Editing a nanobody against immunity protein Imm1

The target is immunity protein Imm1 from Pseudomonadota, possibly a single domain of it: MTDSWLILSKRYGGDRRSPTANELSSAVHELFHESIPGMMESDYEEHGSASLRYGWDQGPMYVLDISRNGTVTFEQWADQDYEQELSPGQSMRVSEQRALELLSLLASGQPDQLRTEFKTGA

The starting nanobody, numbered sequentially along the chain, is: QVQLQESGGGLVQAGGSLRLSCAASGRIDSNFIMGWFRQAPGKEREFVTAIIGSLGVTNYADSVKGRFTISRDNAKNTAYLQMNSLKPEDTAVYYCAGTELFLVRQESFYAYWGQGTQVTVSS

Predicted structure:
Amino acid sequence: MTDSWLILSKRYGGDRRSPTANELSSAVHELFHESIPGMMESDYEEHGSASLRYGWDQGPMYVLDISRNGTVTFEQWADQDYEQELSPGQSMRVSEQRALELLSLLASGQPDQLRTEFKTGA
Amino acid sequence: QVQLQESGGGLVQAGGSLRLSCAASGRIDSNFIMGWFRQAPGKEREFVTAIIGSLGVTNYADSVKGRFTISRDNAKNTAYLQMNSLKPEDTAVYYCAGTELFLVRQESFYAYWGQGTQVTVSS
Repeated sequence: MTDSWLILSKRYGGDRRSPTANELSSAVHELFHESIPGMMESDYEEHGSASLRYGWDQGPMYVLDISRNGTVTFEQWADQDYEQELSPGQSMRVSEQRALELLSLLASGQPDQLRTEFKTGA
Repeated sequence: QVQLQESGGGLVQAGGSLRLSCAASGRIDSNFIMGWFRQAPGKEREFVTAIIGSLGVTNYADSVKGRFTISRDNAKNTAYLQMNSLKPEDTAVYYCAGTELFLVRQESFYAYWGQGTQVTVSS
């Protein structure tokens, strides 16, 4: 299988296949800065993350999960069904700008470089 | 919408250096992705490098990693390709390209293209 896909999931749901750079930037900005009148902090914790998935129909899947508090988690799976994790997930706490850099590495098809960033940037 | 203009190509001896420029004009934002492709005689056009928006995330083809550096001047909307340690196999027409989509290695994802500039590396 040679065709890869890229899916952005915003914190309130709504998957976006093949997001633009602007759509990714907007989703991250919304995650860190949105304040909805009447919404409690517990509501933000319930919907406190967004994710980016890069994968193939028959091949590995790489996931970055970004929380509102700046925690980024990198996961590597043997397939898109989350049945076999290839290595333990790695996390680090980053700025909004750094989160965008890491997301852009994944979005541009560089999971090997992303893996290196989590080993050295911890 | 967006026009791309390359400059800086020329003839250089092996081991030498050249710097290419790509000026983008039109409706450009800080997330616009700029890249370089090249086409050697008798070969298909191939990915060289791209820089993702003003954040400066870069992607390099293996054949140029460590020798080529892409950068962007955000105020001028201009991308630069510094080519060092040039080899005869780097001889090609170099094309600047632009996209809003992240799959930067795939030529078909680039909507905007320059006219190309010739780089010739003599042995």

Nobody has measured binding here; every structure and outcome below is a computed prediction.

1. Q: This design makes the edit N59→S in the binder's CDR2, where the asparagine hydrogen-bonds to the backbone of target S108 and rests against target Q110. True or false: the binder is no longer predicted to bind as well as the starting design. A: True, predicted binding is weaker. The complex cannot be modelled with confidence, so there are no new contacts to explain the loss. The starting design remains the best design so far.

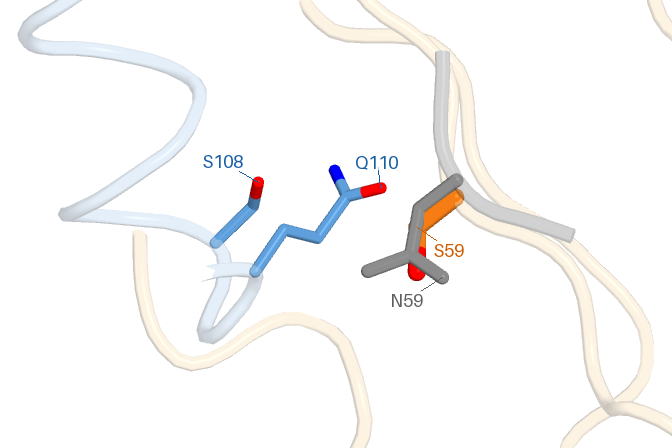
N59→S beside target S108 and Q110, with the old side chain in gray, the new one in orange and target residues in blue. Only one of the repeated predictions is pictured each time, with dashes for its possible hydrogen bonds; a bond that most other predictions lack is treated as absent in the text.

2. Q: Binder V57, also in CDR2, lies against E101, S104 and L105 on a target helix. Is V57→A a neutral change for predicted binding? A: No, it is detrimental, and the edit is dropped. Again no reliable binding arrangement emerges. Alanine lacks valine's two branching methyl groups, so it plausibly covers too little of the helix.

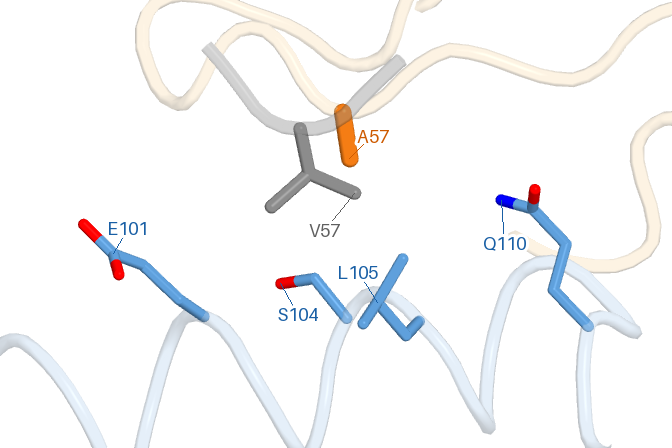
V57→A with target E101, S104, L105 and Q110.

3. Q: Binder L55 in CDR2 touches target Q97 and L100. Does L55→V leave predicted binding unchanged? A: No, it goes up, and this becomes the best design so far. Valine keeps the contact with target L100 and trades Q97 for E101. A shorter hydrophobic side chain may sit more snugly against this part of the helix.

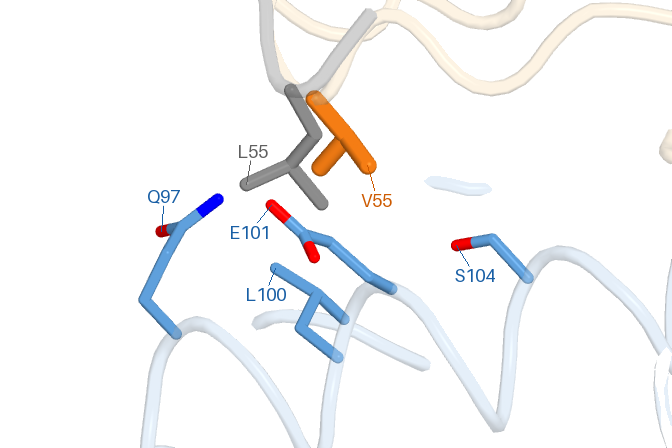
L55→V with target Q97, L100, E101 and S104.

4. Q: In CDR1, binder N31 touches target A21 and N22 and hydrogen-bonds to the latter. True or false: with N31→T, predicted binding falls below that of the best design so far. A: False; it is about the same, and N31 stays. Threonine touches both target residues but makes no hydrogen bond, which suggests that the bond adds little.

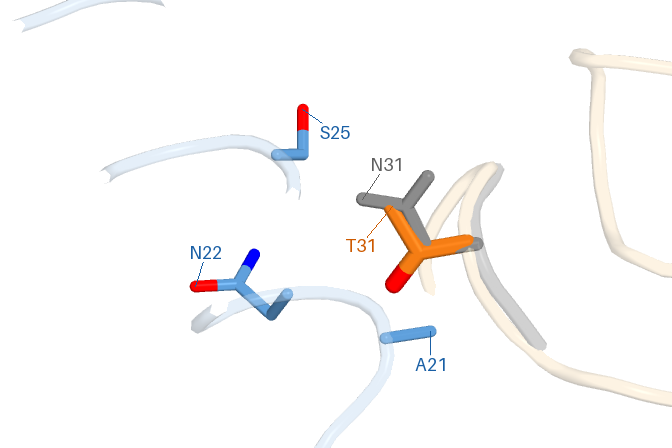
N31→T with target A21, N22 and S25.

5. Q: With V55 now in the binder, its V57 still meets target E101, S104 and L105. Is V57→A neutral in this setting? A: No, it is predicted to be highly detrimental, and valine is kept. As before, the placement of the binder is too uncertain to read contacts from. The gain at nearby position 55 apparently cannot make up for a smaller side chain here.

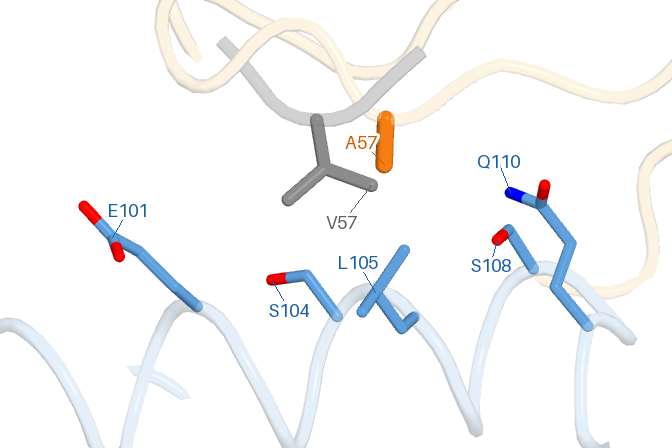
V57→A with target E101, S104, L105, S108 and Q110.

6. Q: Binder L101 in CDR3 leans on T20, in a target loop. Does L101→Y leave binding unchanged? A: No, predicted binding rises, and Y101 joins V55 in the best design so far. Tyrosine touches the same target residue, so the contacts do not explain the gain. Its broad ring may cover T20 better or help steady CDR3.

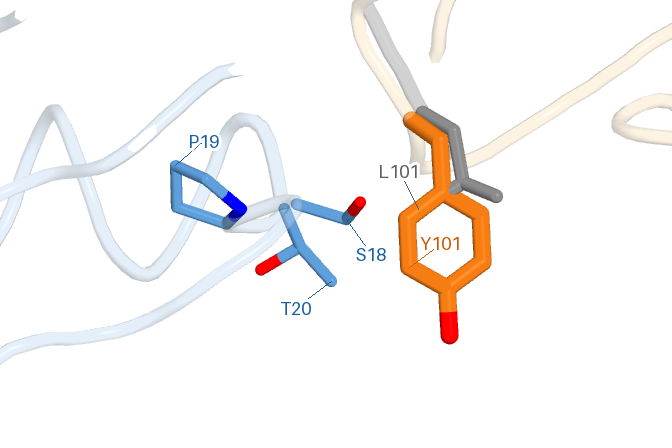
L101→Y with target S18, P19 and T20.

7. Q: Binder F102 in CDR3 sits among target L6, T20, A21, L24, S104 and A107, a largely hydrophobic site where a strand, a loop and helices meet. True or false: with F102→L, the binder is expected to bind less well than the best design so far. A: False; it is predicted to bind far better, and L102 is carried forward. Leucine loses target S104, keeps the other contacts and adds P19, with which it forms a backbone-to-backbone hydrogen bond. Binder L103 also gains a contact with target S18, and binder V104 one with target S108. Replacing the rigid ring probably lets CDR3 settle closer to the target's loop.

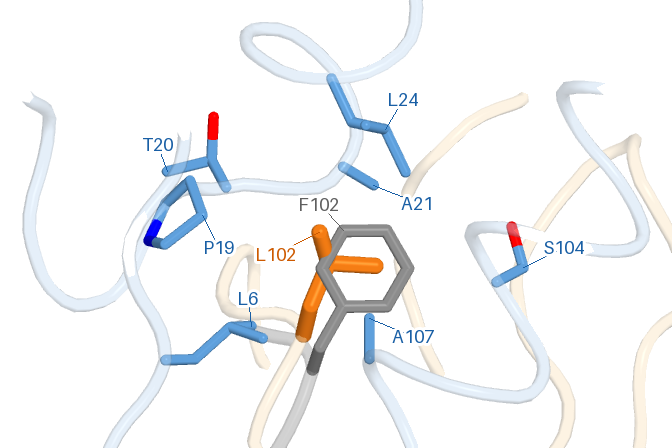
F102→L with target L6, P19, T20, A21, L24, S104 and A107.

8. Q: The edit V57→N puts a polar amide in place of the binder valine that covers target E101, S104 and L105. Is it neutral as far as binding goes? A: No, the model finds it very detrimental, and it is discarded. Asparagine hydrogen-bonds to the backbone of target E101 and still touches L105, but loses S104. The new bond probably cannot repay the lost nonpolar packing and the cost of taking an amide out of water.

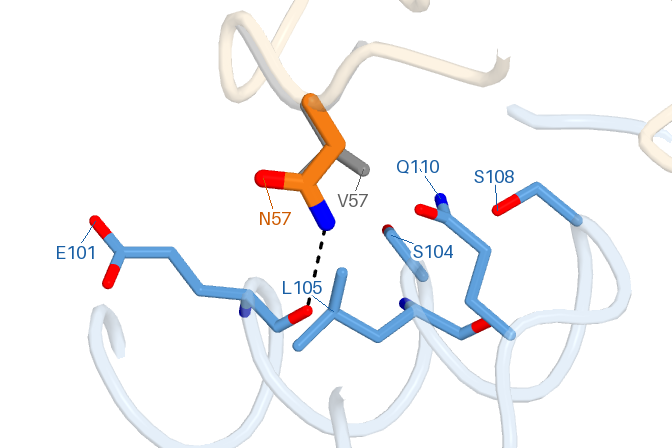
V57→N with target E101, S104, L105, S108 and Q110.

9. Q: Binder R105 in CDR3 only grazes target S108. Does R105→Q leave predicted binding unchanged? A: Yes, essentially, so R105 remains. Glutamine forms a hydrogen bond to the backbone of target S108. The position is probably at the rim of the interface, where such a bond merely replaces one with water and the arginine's charge seems unimportant.

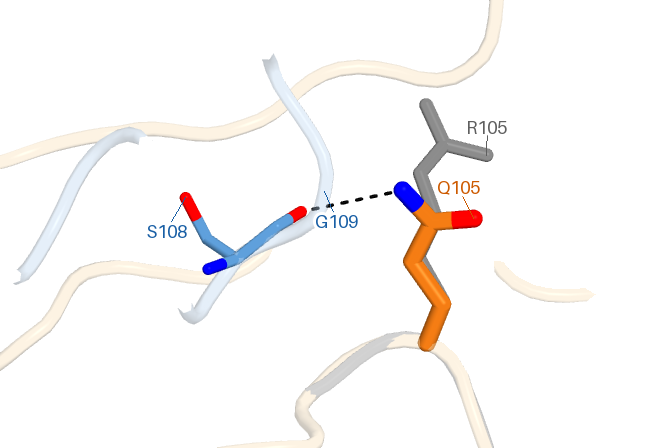
R105→Q with target S108 and G109.

10. Q: Binder L102 contacts target L6, P19, T20, A21, L24 and A107, and its backbone bonds to that of P19. True or false: L102→M lowers predicted binding relative to the best design so far. A: False; the two are about level, and leucine stays. Methionine gives up the packing with target L6 and P19 and picks up S104, while keeping the backbone bond. Both leucine and methionine make the bond that phenylalanine lacked, suggesting that this site suits a flexible, nonaromatic hydrophobic side chain.

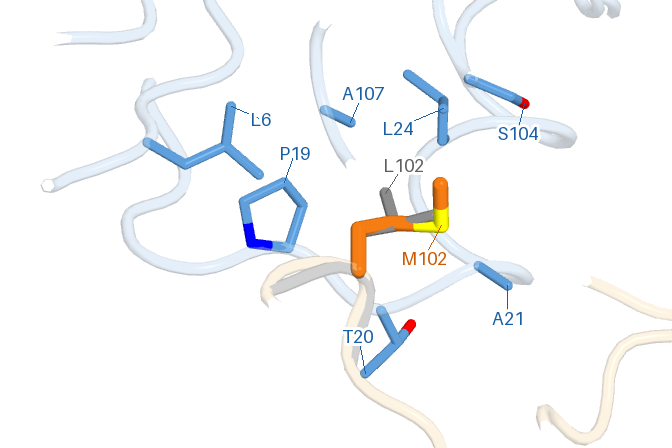
L102→M with target L6, P19, T20, A21, L24, S104 and A107.

11. Q: The edit V57→Y places a large aromatic ring where the binder's valine meets target E101, S104 and L105. Is this a neutral change? A: No, predicted binding suffers greatly, and the edit is rejected. Tyrosine retains all three contacts and adds a hydrogen bond to target R98, so the contacts alone do not account for the drop. Its bulk may disturb how CDR2 sits. Taken with alanine and asparagine, it suggests a site sensitive to both size and polarity.

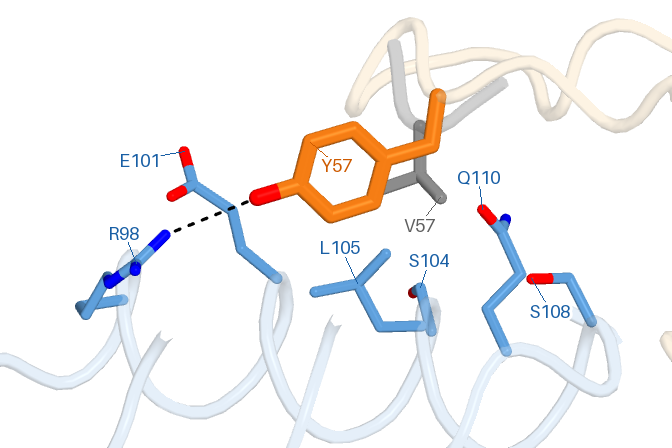
V57→Y with target R98, E101, S104, L105, S108 and Q110.

12. Q: In the binder that now carries V55, Y101 and L102, N59 still bonds to the backbone of target S108 and touches target Q110. Does N59→S leave binding unchanged here? A: Yes, the prediction is about the same, and N59 is retained. Serine loses the Q110 contact, but its hydroxyl can supply the bond to S108. The same edit hurt the starting design, so the intervening edits may have made the interface better able to absorb a small loss.

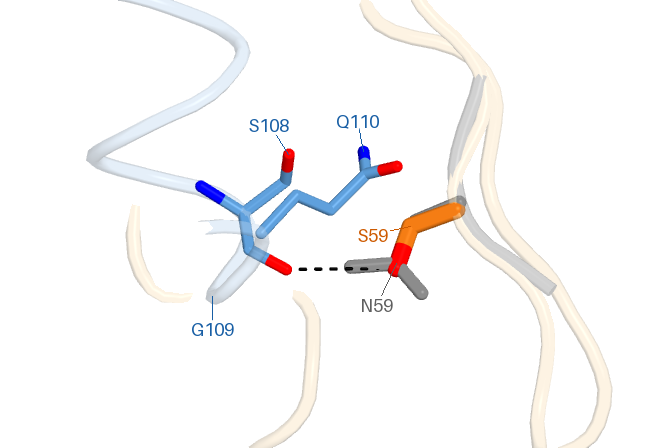
N59→S with target S108, G109 and Q110.

13. Q: Binder N31 now touches target A21 and N22 and hydrogen-bonds to target N22 and S25. True or false: with N31→K, the binder is predicted to fall short of the best design so far. A: False; it does about as well, and the edit is not adopted. Lysine lies against all three target residues without either hydrogen bond, and binder L102 loses its contact with target L6. As with threonine, simple contact with this helix seems to be enough.

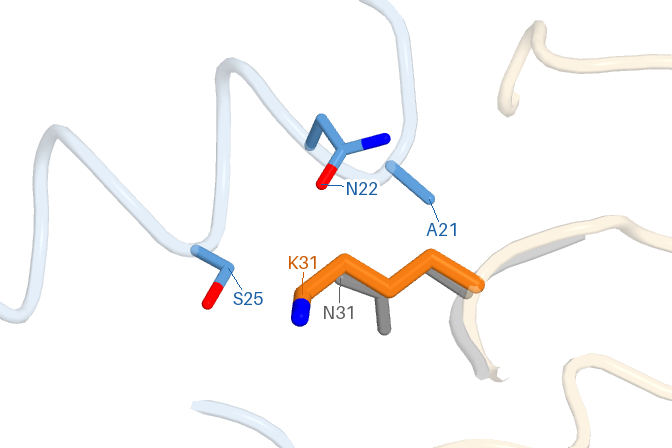
N31→K with target A21, N22 and S25.

14. Q: Binder V104 in CDR3 rests on target S108. Is V104→L neutral for predicted binding? A: Yes, and valine stays. Leucine touches the same serine, while binder N31 loses its packing against target N22. The extra carbon finds no new partner, which may be why it brings no benefit.

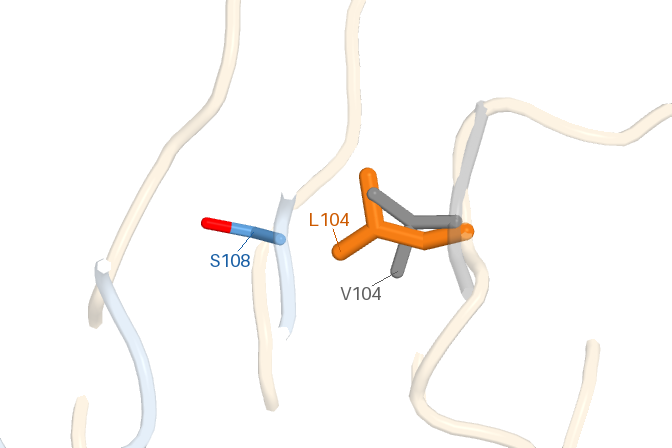
V104→L with target S108.

15. Q: Binder T58 in CDR2 hydrogen-bonds to target Q110 through its own backbone. Does T58→V leave predicted binding unchanged? A: Yes, near enough, so T58 is kept. Valine preserves the bond. It has much the same shape as threonine, and the missing hydroxyl presumably matters little because the backbone makes the contact.

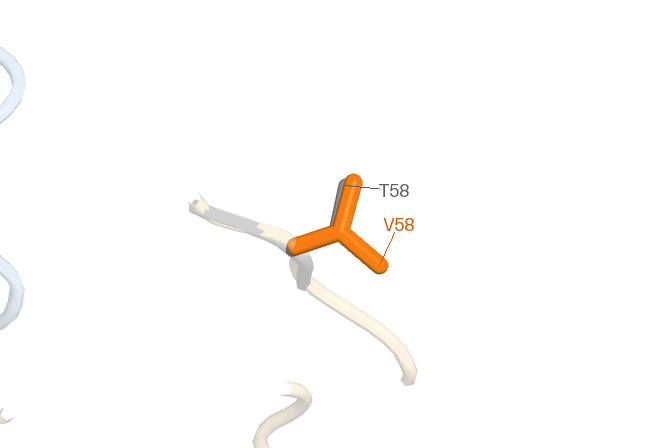
A close-up of the binder edit T58→V, with no target residue near enough to be drawn.

16. Q: Binder I52 in CDR2 makes only faint contact with target S104 and S108. True or false: with I52→L, predicted binding drops below that of the best design so far. A: False; it holds about steady, and I52 remains. Leucine sits more fully against both serines, but these small polar residues probably offer little hydrophobic surface to bury.

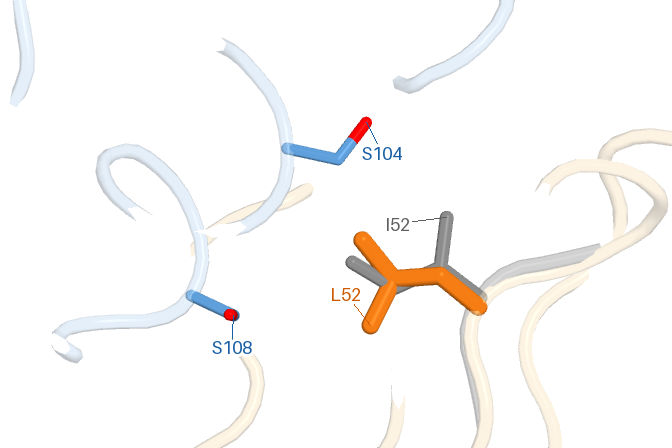
I52→L with target S104 and S108.

The best design overall carries L55→V + L101→Y + F102→L. It has a confidently modelled interface and is predicted to bind far better than the starting design. Its sequence is: QVQLQESGGGLVQAGGSLRLSCAASGRIDSNFIMGWFRQAPGKEREFVTAIIGSVGVTNYADSVKGRFTISRDNAKNTAYLQMNSLKPEDTAVYYCAGTEYLLVRQESFYAYWGQGTQVTVSS

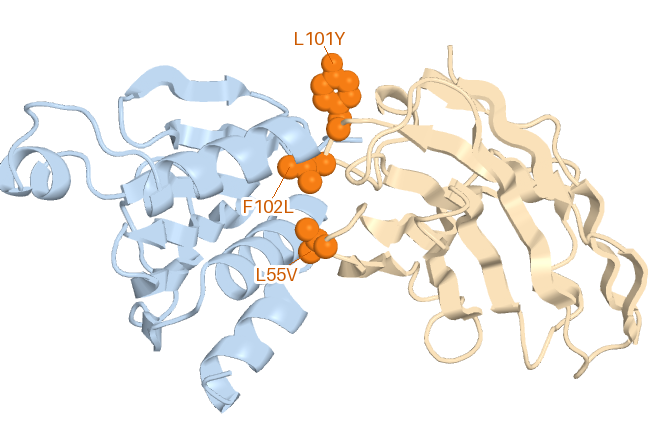
The whole final complex, with the target in pale blue, the binder in pale orange and the side chains that differ from the start as orange spheres.

What does Imm1 want from a binder? The predictions favor two well-fitted hydrophobic anchors. One is valine at binder position 57, against target E101, S104 and L105, with a second valine at 55 reaching target L100 and E101. The other is leucine or methionine at binder position 102, among target T20, A21, L24 and A107, with a backbone hydrogen bond to target P19. Beside it, tyrosine is preferred to leucine at binder position 101, over target T20.

Other positions look more forgiving. Binder positions 31, 52, 58, 104 and 105 accept the substitutions tried with little predicted effect. At binder position 59, asparagine is the safer partner for the backbone of target S108, since serine is tolerated only in the improved binder. Binder D29, E100, L103, Q106 and F109 also contact the target in the final model, but they are never edited, so their preferences are unknown.

The predictions argue against shrinking binder position 57, making it polar or giving it a large ring, and against phenylalanine at 102. They also give little reason to chase side-chain hydrogen bonds: the new ones at binder positions 57 and 105 bring no gain, whereas each edit that helps exchanges one largely hydrophobic side chain for another of a different shape.